Editing an antibody Fv against a bacterial DUF4926 domain-containing protein

The surface this antibody covered on the bacterial DUF4926 domain-containing protein was a patch of beta strands and neighboring loops. The strands presented aromatic, aliphatic and polar side chains, while one loop supplied a proline, a glutamate and a phenylalanine in a row. All structures and binding outcomes here were computational estimates, and none was measured.

Target sequence: MAELAFKELEAVALRQDLPEFGLVAGDVGTVVFVHLDGQGYEVEFTDADGRTLAVQTLLPDQLAAVRGRQILHVRPLTTATS

Starting Fv: VH: QVQLQESGPGLVKPSETLSLTCTVSGFSVSYYQLHWVRQAPGKGLEWLGVILPGGLTGYNTPFTSRLTISVDTSKNQFSLKLSSVTAADTAVYYCAREEPMALDHWGQGTLVTVSS VL: EIVLTQSPDFQSVTPKEKVTITCRASQSVGKFFHWYQQKPDQSPKLLIKHISTSLSGIPSRFSGSGSGTDFTLTINSLEAEDAATYYCQQMDLLSSTFGQGTKLEIK

Structure prediction before any mutation:
């Protein structure tokens, strides 16, 4: 068995935009469930106050590790235009 | 509004292939896990399968040799093909969408009768 | 394959009473366990997702609980409009099963 790419409670970043959910590549979420020994993940994205923005079922190739030589950035959320 | 609508022939002959299309609006098939579920008259719900973004599929075990689920992103549709049908495949067929890991939106269903 | 067995298959109930429907899994299931309501000639409707999370617009009289192999849908004060068939469901990434259904009728 290959080792898991990601573990529960690990921070992960999106590799691609998820525009229907207001998320962009580089957005960081937390793994909240591991499916089928790492074939898929439930990932929770929160705002700075800890409010859940989305929970998404994502495959390993949609996620990147948040490790090593990286600088984390704050992305302000875009409000809907009325 | 999120909407799903099944379409296809209401009558299919035994041994032929049942082919249905789910046309969706209010969301893109590219971003959601998409399911087919059926219900024989007077019976319970039977899960058939799922297709994930990127094309990975999972099928209910009795159907693995006969069932194909596919997506057409250009038409914003996904489809079901069930080969070698018999009278036991007569049912209302539903398409449904996941969000997140629950079937939150369902089509109206379409009755398919398998009969000579 | 995980088999879900509901109890009862059928129940005739009086308005205002508390109704409990159970669903037993053949092996332990995780949090992706759901309840659906289906009225005659209608599509199923998601009532409770992830064991106990109510959907927007679902009356508060519906609640879900359980873990492992044993799960319960509770209707605390039944209303006439609640006459329907109820299904439990478990799912993982690539598979799912439904229970056989529980039909509720109003006396």
């Amino acid at each position: 068995m290959a080792e898991l790419a990601f573990k529960e409670l690990e921070a992960v970043a999106l590799r691609q935009d998820l525009p229907e959910f207001g998320l962009v590549a580089g957005d960081v979420g937390t793994v909240v469930f591991v499916h089928l020994d790492g074939q898929g993940y439930e990932v929770e994205f929160t705002d700075a106050d800890g409010r859940t923005l989305a929970v998404q079922t994502l495959l390993p190739d949609q996620l990147a590790a948040v490790r090593g030589r990286q600088i984390l950035h704050v992305r302000p959320l875009t409000t809907a235009t009325s | 509004q999120v909407q799903l609508q099944e379409s296809g022939p209401g009558l299919v002959k035994p041994s032929e292939t049942l082919s249905l299309t789910c046309t969706v609006s209010g969301f893109s098939v590219s971003y959601y896990q998409l399911h087919w579920v059926r219900q024989a008259p007077g019976k319970g719900l039977e899960w058939l399968g799922v297709i994930l973004p990127g094309g990975l599929t999972g099928y209910n075990t009795p159907f693995t040799s006969r069932l194909t689920i596919s997506v057409d992103t250009s038409k914003n549709q996904f489809s079901l093909k069930l080969s070698s049908v018999t009278a036991a495949d007569t049912a209302v067929y539903y398409c449904a969408r996941e969000e997140p890991m629950a079937l939150d939106h369902w089509g109206q269903g379409t009755l398919v009768t398998v009969s000579s | 394959e995980i088999v879900l067995t509901q109890s009862p298959d059928f129940q005739s109930v009086t308005p205002k009473e508390k109704v409990t429907i159970t669903c037993r899994a053949s092996q332990s299931v995780g949090k992706f366990f759901h309840w659906y309501q289906q009225k005659p000639d209608q599509s199923p409707k998601l009532l409770i997702k992830h064991i106990s999370t109510s959907l927007s617009g679902i009356p508060s009289r519906f609640s879900g609980s359980g873990s492992g192999t044993d799960f319960t849908l509770t209707i605390n004060s039944l209303e006439a409009e609640d006459a329907a068939t109820y299904y439990c469901q478990q799912m993982d990434l690539l598979s799912s099963t439904f229970g056989q259904g529980t039909k509720l009728e109003i006396k």

Antibody residues carry H: or L: for the heavy or light chain, and target residues have no prefix. Numbering is sequential along each chain rather than by an antibody scheme.

In the starting model, CDR-H1 lay against the loop from Leu18 to Phe21, with hydrogen bonds to Glu20 from H:Tyr32 and the backbone of H:Ser28. CDR-H3 reached His35, Glu42 and Val55, and the light chain covered Phe33, His35, Leu36, Gln39 and Glu42. Each step was built on the current lead, initially this design, and compared with it.

Step 1 was H:E99Q in CDR-H3, where the glutamate had no consistent contact with the target. The variant came out behind in the prediction and was dropped. It could not be placed reliably on the target, so the contacts offered no explanation of why removing this charge hurt the starting design.

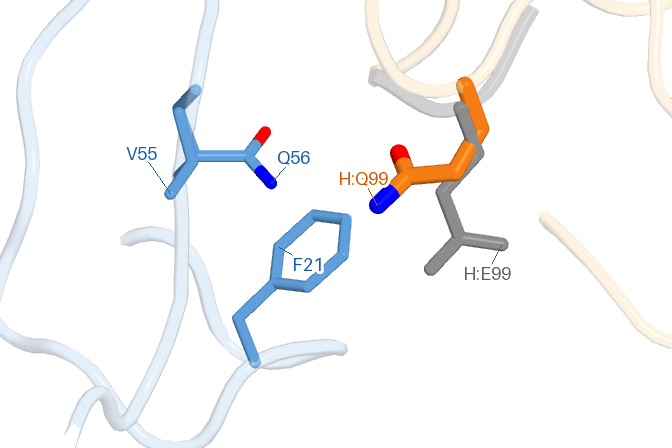
H:E99Q beside Phe21, Val55 and Gln56, with the old side chain in gray, the new one in orange and target residues in blue. Each close-up shows one of several predicted models, with close polar atoms joined by dashes; the text counts only contacts that most of the models share.

Step 2, L:L94N, replaced a CDR-L3 leucine that rested against Leu36. This was computed to be unfavorable, and the leucine stayed. No dependable binding geometry emerged, but a polar amide was probably a poor substitute in a greasy leucine-to-leucine contact.

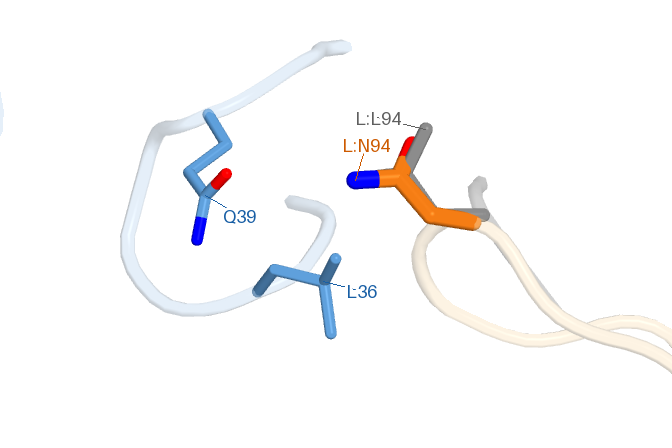
L:L94N laid onto the earlier design's pose, near Leu36 and Gln39.

Step 3 made the edit L:K31L in CDR-L1, where the lysine lay against Phe33. The prediction put it behind the current lead, with its placement uncertain. Lysine can lay its methylenes along a ring while keeping its charge in water, and the shorter, branched leucine may have fitted less well despite being more hydrophobic.

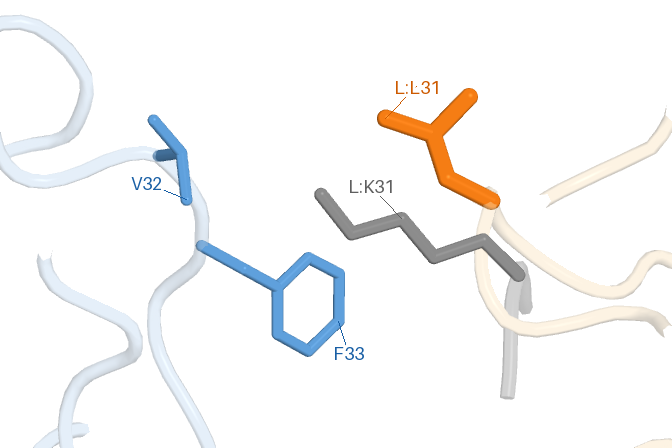
L:K31L with Val32 and Phe33 of the target.

Step 4 combined H:F27N, H:M101L and L:F32Y. H:Phe27 only grazed Glu20, whereas H:Met101 and L:Phe32 both pressed against His35 and Glu42, and L:Phe32 also met Phe33. Together the edits were computed to be unfavorable, and none was kept. The complex was too uncertain to read. Added branching and an extra hydroxyl might have crowded the area around His35, but no single edit could be blamed.

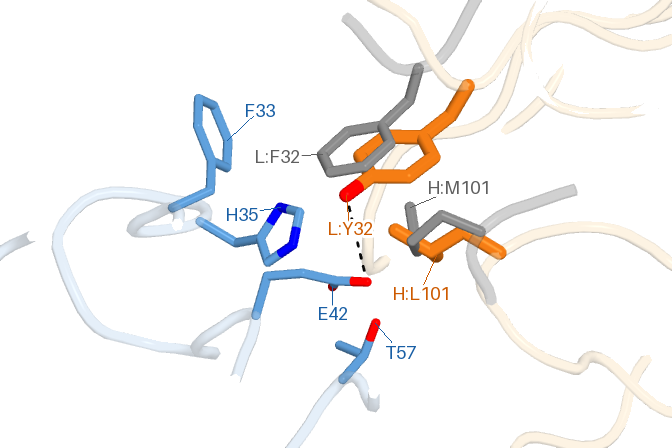
L:F32Y and H:M101L among Phe33, His35, Glu42 and Thr57.

Step 5, H:Y31F, removed the hydroxyl from a CDR-H1 tyrosine that covered Leu18, Pro19 and Glu20. It came out about level in the prediction, so the current lead stood. Phenylalanine still met Pro19 and Glu20, though no longer Leu18, suggesting that the ring did most of the useful work.

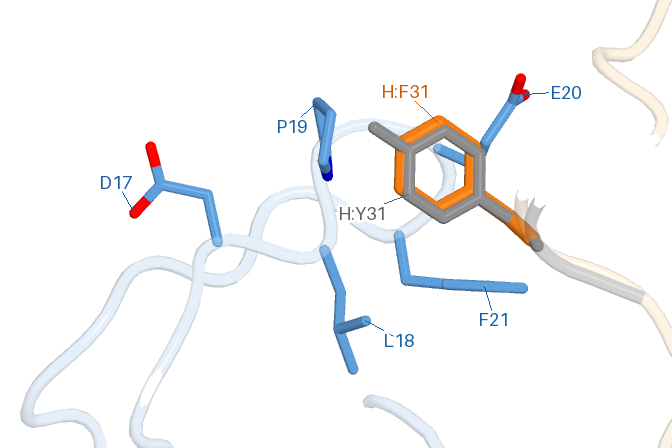
H:Y31F next to the target loop from Asp17 to Phe21.

Step 6 was H:P100E, at a CDR-H3 proline in contact with Val55. The computed result was essentially unchanged, and proline was retained. Glutamate also leaned on Val55, while the hydrogen bond from H:Tyr32 to Glu20 disappeared. The aliphatic part of glutamate could apparently stand in for the proline ring.

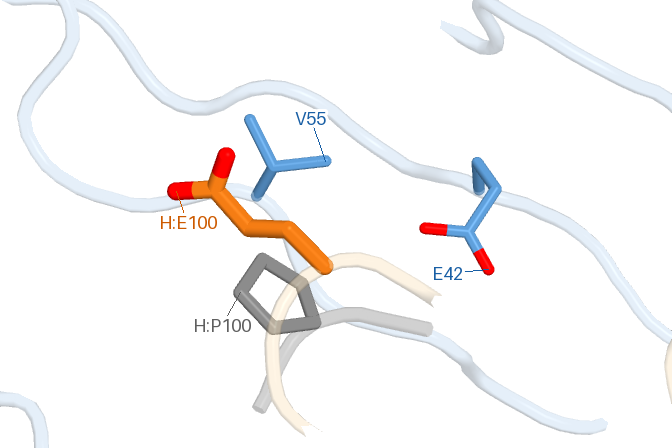
H:P100E shown with Glu42 and Val55.

Step 7 introduced L:S54L in CDR-L2, where the serine made no lasting contact with the target. The variant was predicted to be neither ahead nor behind and was not carried forward. Leucine did not engage the target either, which probably explained the indifference. The H:Tyr32 bond to Glu20 was again absent, at no evident cost.

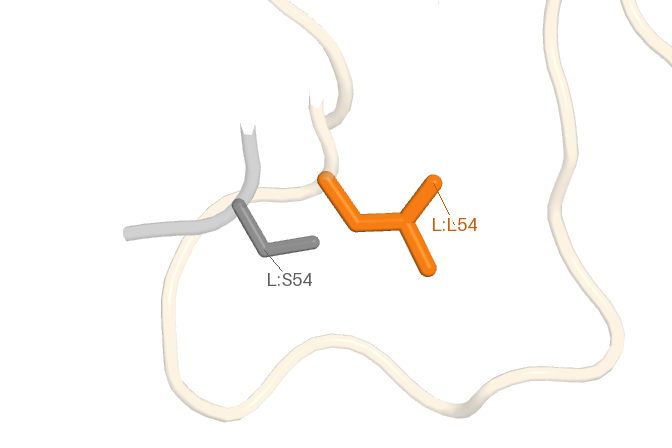
L:S54L, with no target residue near enough to draw.

Step 8, H:E98Q, changed a CDR-H3 glutamate that had no stable partner on the target. The edit was computed to be favorable, and this variant became the current lead. Glutamine just brushed Thr57, L:Leu93 gained a contact with Gly40, and H:Pro100 lost its contact with Val55. Those shifts hardly explained the gain. Possibly a neutral amide was cheaper to shield from water than a carboxylate, or was less repelled by a site carrying Glu20 and Glu42.

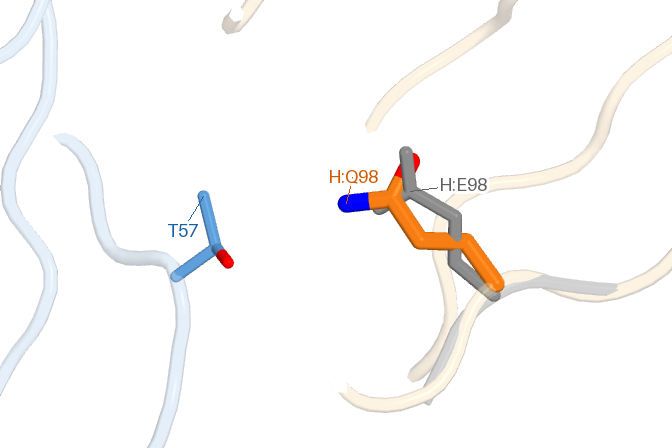
H:E98Q and the target's Thr57.

Step 9 was H:F27Y, adding a hydroxyl to the CDR-H1 ring that lightly touched Glu20. It fell behind the current lead in the prediction and was discarded. Tyrosine made the same marginal contact, and H:Tyr32 lost its hydrogen bond to Glu20. Since steps 6 and 7 had lost that bond without penalty, a subtle change in how the ring supported CDR-H1 may have mattered more.

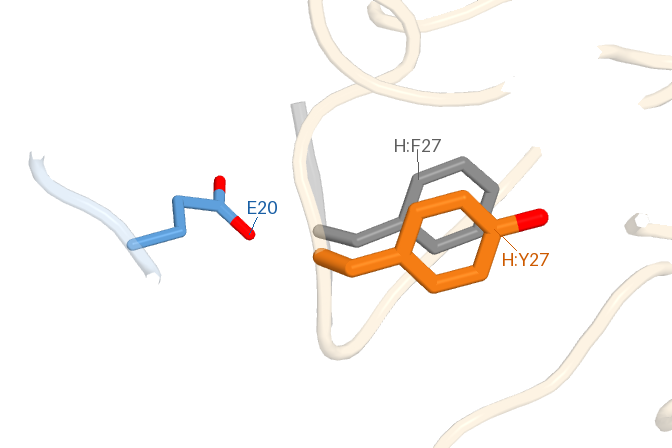
H:F27Y in the vicinity of Glu20.

Step 10, H:Y31V, replaced the tyrosine that by then sat against Pro19 and Glu20. The calculation found this unfavorable, so tyrosine remained. Valine reached only Glu20, and a new hydrogen bond from H:Glu99 to Gln56 did not make up the difference. Read alongside step 5, this suggested that the position needed a ring long enough to cover Pro19, as aromatic faces pair well with proline.

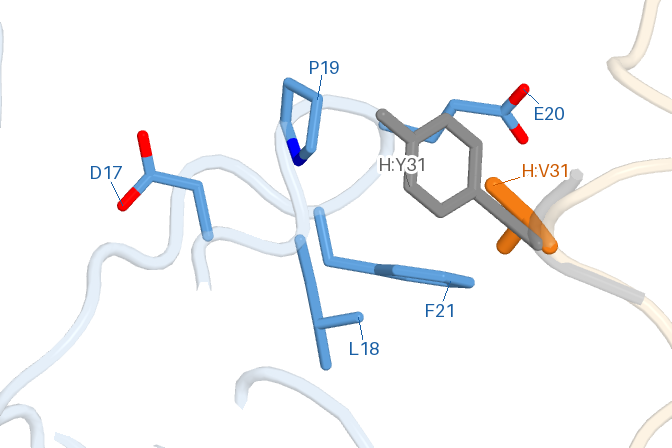
H:Y31V alongside Asp17, Leu18, Pro19, Glu20 and Phe21.

Step 11 brought together H:F27N, L:F32L and L:L94V. Beforehand, H:Phe27 skimmed Glu20, L:Phe32 nestled among Phe33, His35 and Glu42, and L:Leu94 met Leu36. The variant came out far behind in the prediction and was set aside. It had no trustworthy bound arrangement. Every edit shrank a hydrophobic side chain, so lost packing was a plausible cause, though the individual contributions could not be separated.

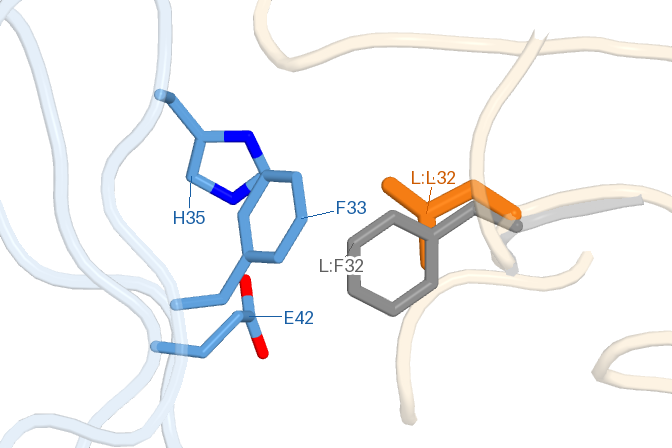
L:F32L laid onto the earlier design's pose, with Phe33, His35 and Glu42.

Step 12 was H:Y32R, at the tyrosine that hydrogen-bonded to Glu20 and lay against Phe21. The prediction was roughly a tie, leaving the current lead in place. Arginine formed a salt bridge with Glu20 and kept the Phe21 contact. It seemed to fill both roles, with the attraction of the ion pair perhaps offset by the cost of desolvating and ordering a flexible side chain.

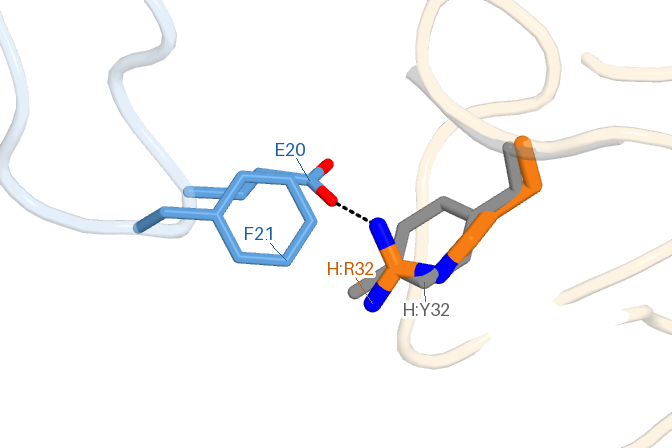
H:Y32R together with Glu20 and Phe21.

Step 13, H:Q33H, altered a CDR-H1 glutamine in glancing contact with Thr57. It was computed to be strongly unfavorable and was not kept. The model gave no reliable placement from which to read contacts. A rigid, bulky imidazole may not have fitted where the flexible glutamine had.

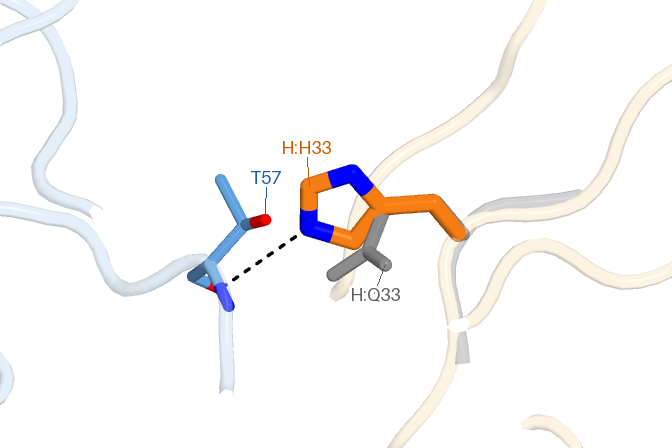
H:Q33H shown with Thr57.

Step 14 applied H:E99Q to the current lead, which carried H:Gln98 and in which H:Glu99 made faint contact with Phe21, Val55 and Gln56. This came out ahead in the prediction and took over as the current lead. Glutamine settled against Phe21 and hydrogen-bonded to the backbone of Val55. An amide can donate a hydrogen bond to a backbone carbonyl, which a carboxylate cannot. Yet the same edit had come out behind in step 1, so its benefit depended on H:E98Q, which perhaps positioned the loop to use the new donor.

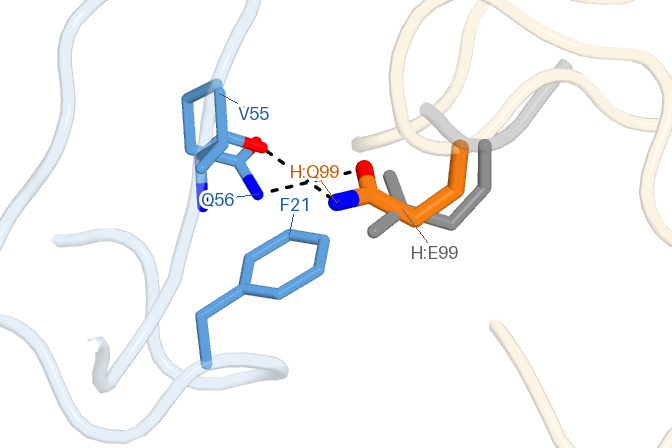
H:E99Q with the target's Phe21, Val55 and Gln56.

Step 15 combined H:L52F, H:P100Y and L:L93A. H:Leu52 in CDR-H2 only just reached Leu59, H:Pro100 was back against Val55, and L:Leu93 was surrounded by His35, Leu36, Gln39 and Gly40. The prediction placed the variant far behind, and all three edits were dropped. Its position on the target was unresolved. Alanine may have left a cavity, or the new aromatic rings may have clashed, but the step could not distinguish these causes.

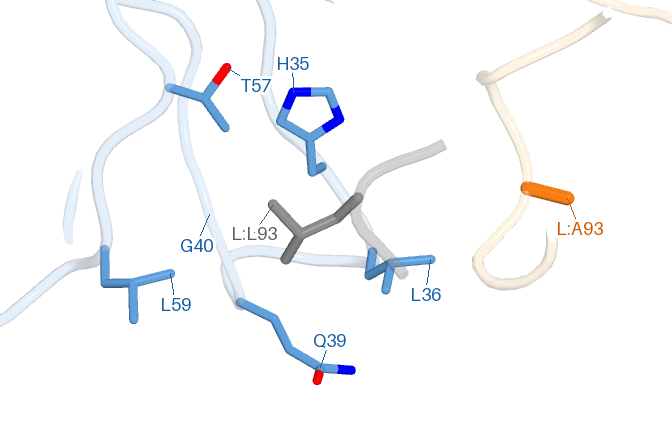
L:L93A laid onto the earlier design's pose, amid His35, Leu36, Gln39, Gly40, Thr57 and Leu59.

Step 16 made the edits H:S30K, H:Q33P and L:G30S. Neither H:Ser30 nor L:Gly30 touched the target consistently, while H:Gln33 by then hydrogen-bonded to the backbone of Thr57. The set was computed to be favorable and was carried into the current lead. L:Ser30 lay against Phe33, whereas H:Lys30 and H:Pro33 had no persistent target contacts. Extra coverage of Phe33, a positive charge facing an acidic target, or a compact proline stiffening CDR-H1 might have outweighed the lost hydrogen bond, but none of these edits was tested alone.

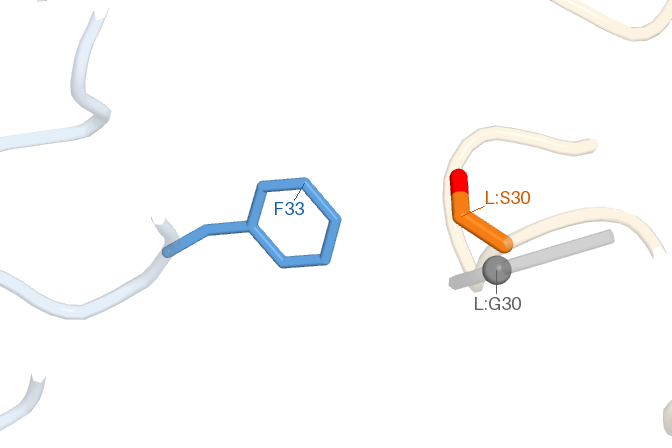
L:G30S beside the target's Phe33.

That variant was the best of the series and came out far ahead of the start in the prediction, with a confidently modelled interface. It carried H:S30K, H:Q33P, H:E98Q, H:E99Q and L:G30S.

Final Fv: VH: QVQLQESGPGLVKPSETLSLTCTVSGFSVKYYPLHWVRQAPGKGLEWLGVILPGGLTGYNTPFTSRLTISVDTSKNQFSLKLSSVTAADTAVYYCARQQPMALDHWGQGTLVTVSS VL: EIVLTQSPDFQSVTPKEKVTITCRASQSVSKFFHWYQQKPDQSPKLLIKHISTSLSGIPSRFSGSGSGTDFTLTINSLEAEDAATYYCQQMDLLSSTFGQGTKLEIK

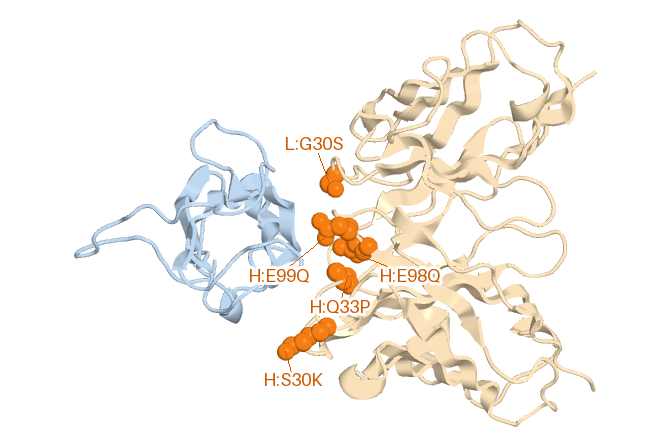
The whole final complex, with the target in pale blue, the binder in pale orange and side chains that differ from the start as orange spheres.

Against the Leu18 to Phe21 loop, the predictions favored an aromatic ring at H:31 and a side chain at H:32 able to pair with Glu20 while lying against Phe21, with tyrosine and arginine about equal. The H:Ser28 backbone also held Glu20. In CDR-H3 they favored neutral glutamine at H:98 and, with that in place, at H:99, which in the final model met Phe21 and hydrogen-bonded to Gln56 and the Val55 backbone. Either proline or glutamate at H:100 served to cover Val55.

Over the rest of the site, the favored designs kept hydrophobic side chains: H:Met101 and L:Phe32 over His35 and Glu42, and L:Leu93 among His35, Leu36, Gln39 and Gly40. These were only edited in groups, so their individual needs remained an inference. Phe33 was covered by L:Ser30, L:Lys31 and L:Phe32.

The predictions argued most strongly against histidine at H:33 and against the combined edits that shrank L:Phe32 or L:Leu93. They also disfavored valine at H:31, tyrosine at H:27, leucine at L:31, asparagine at L:94, and glutamine at H:99 while H:98 was still glutamate.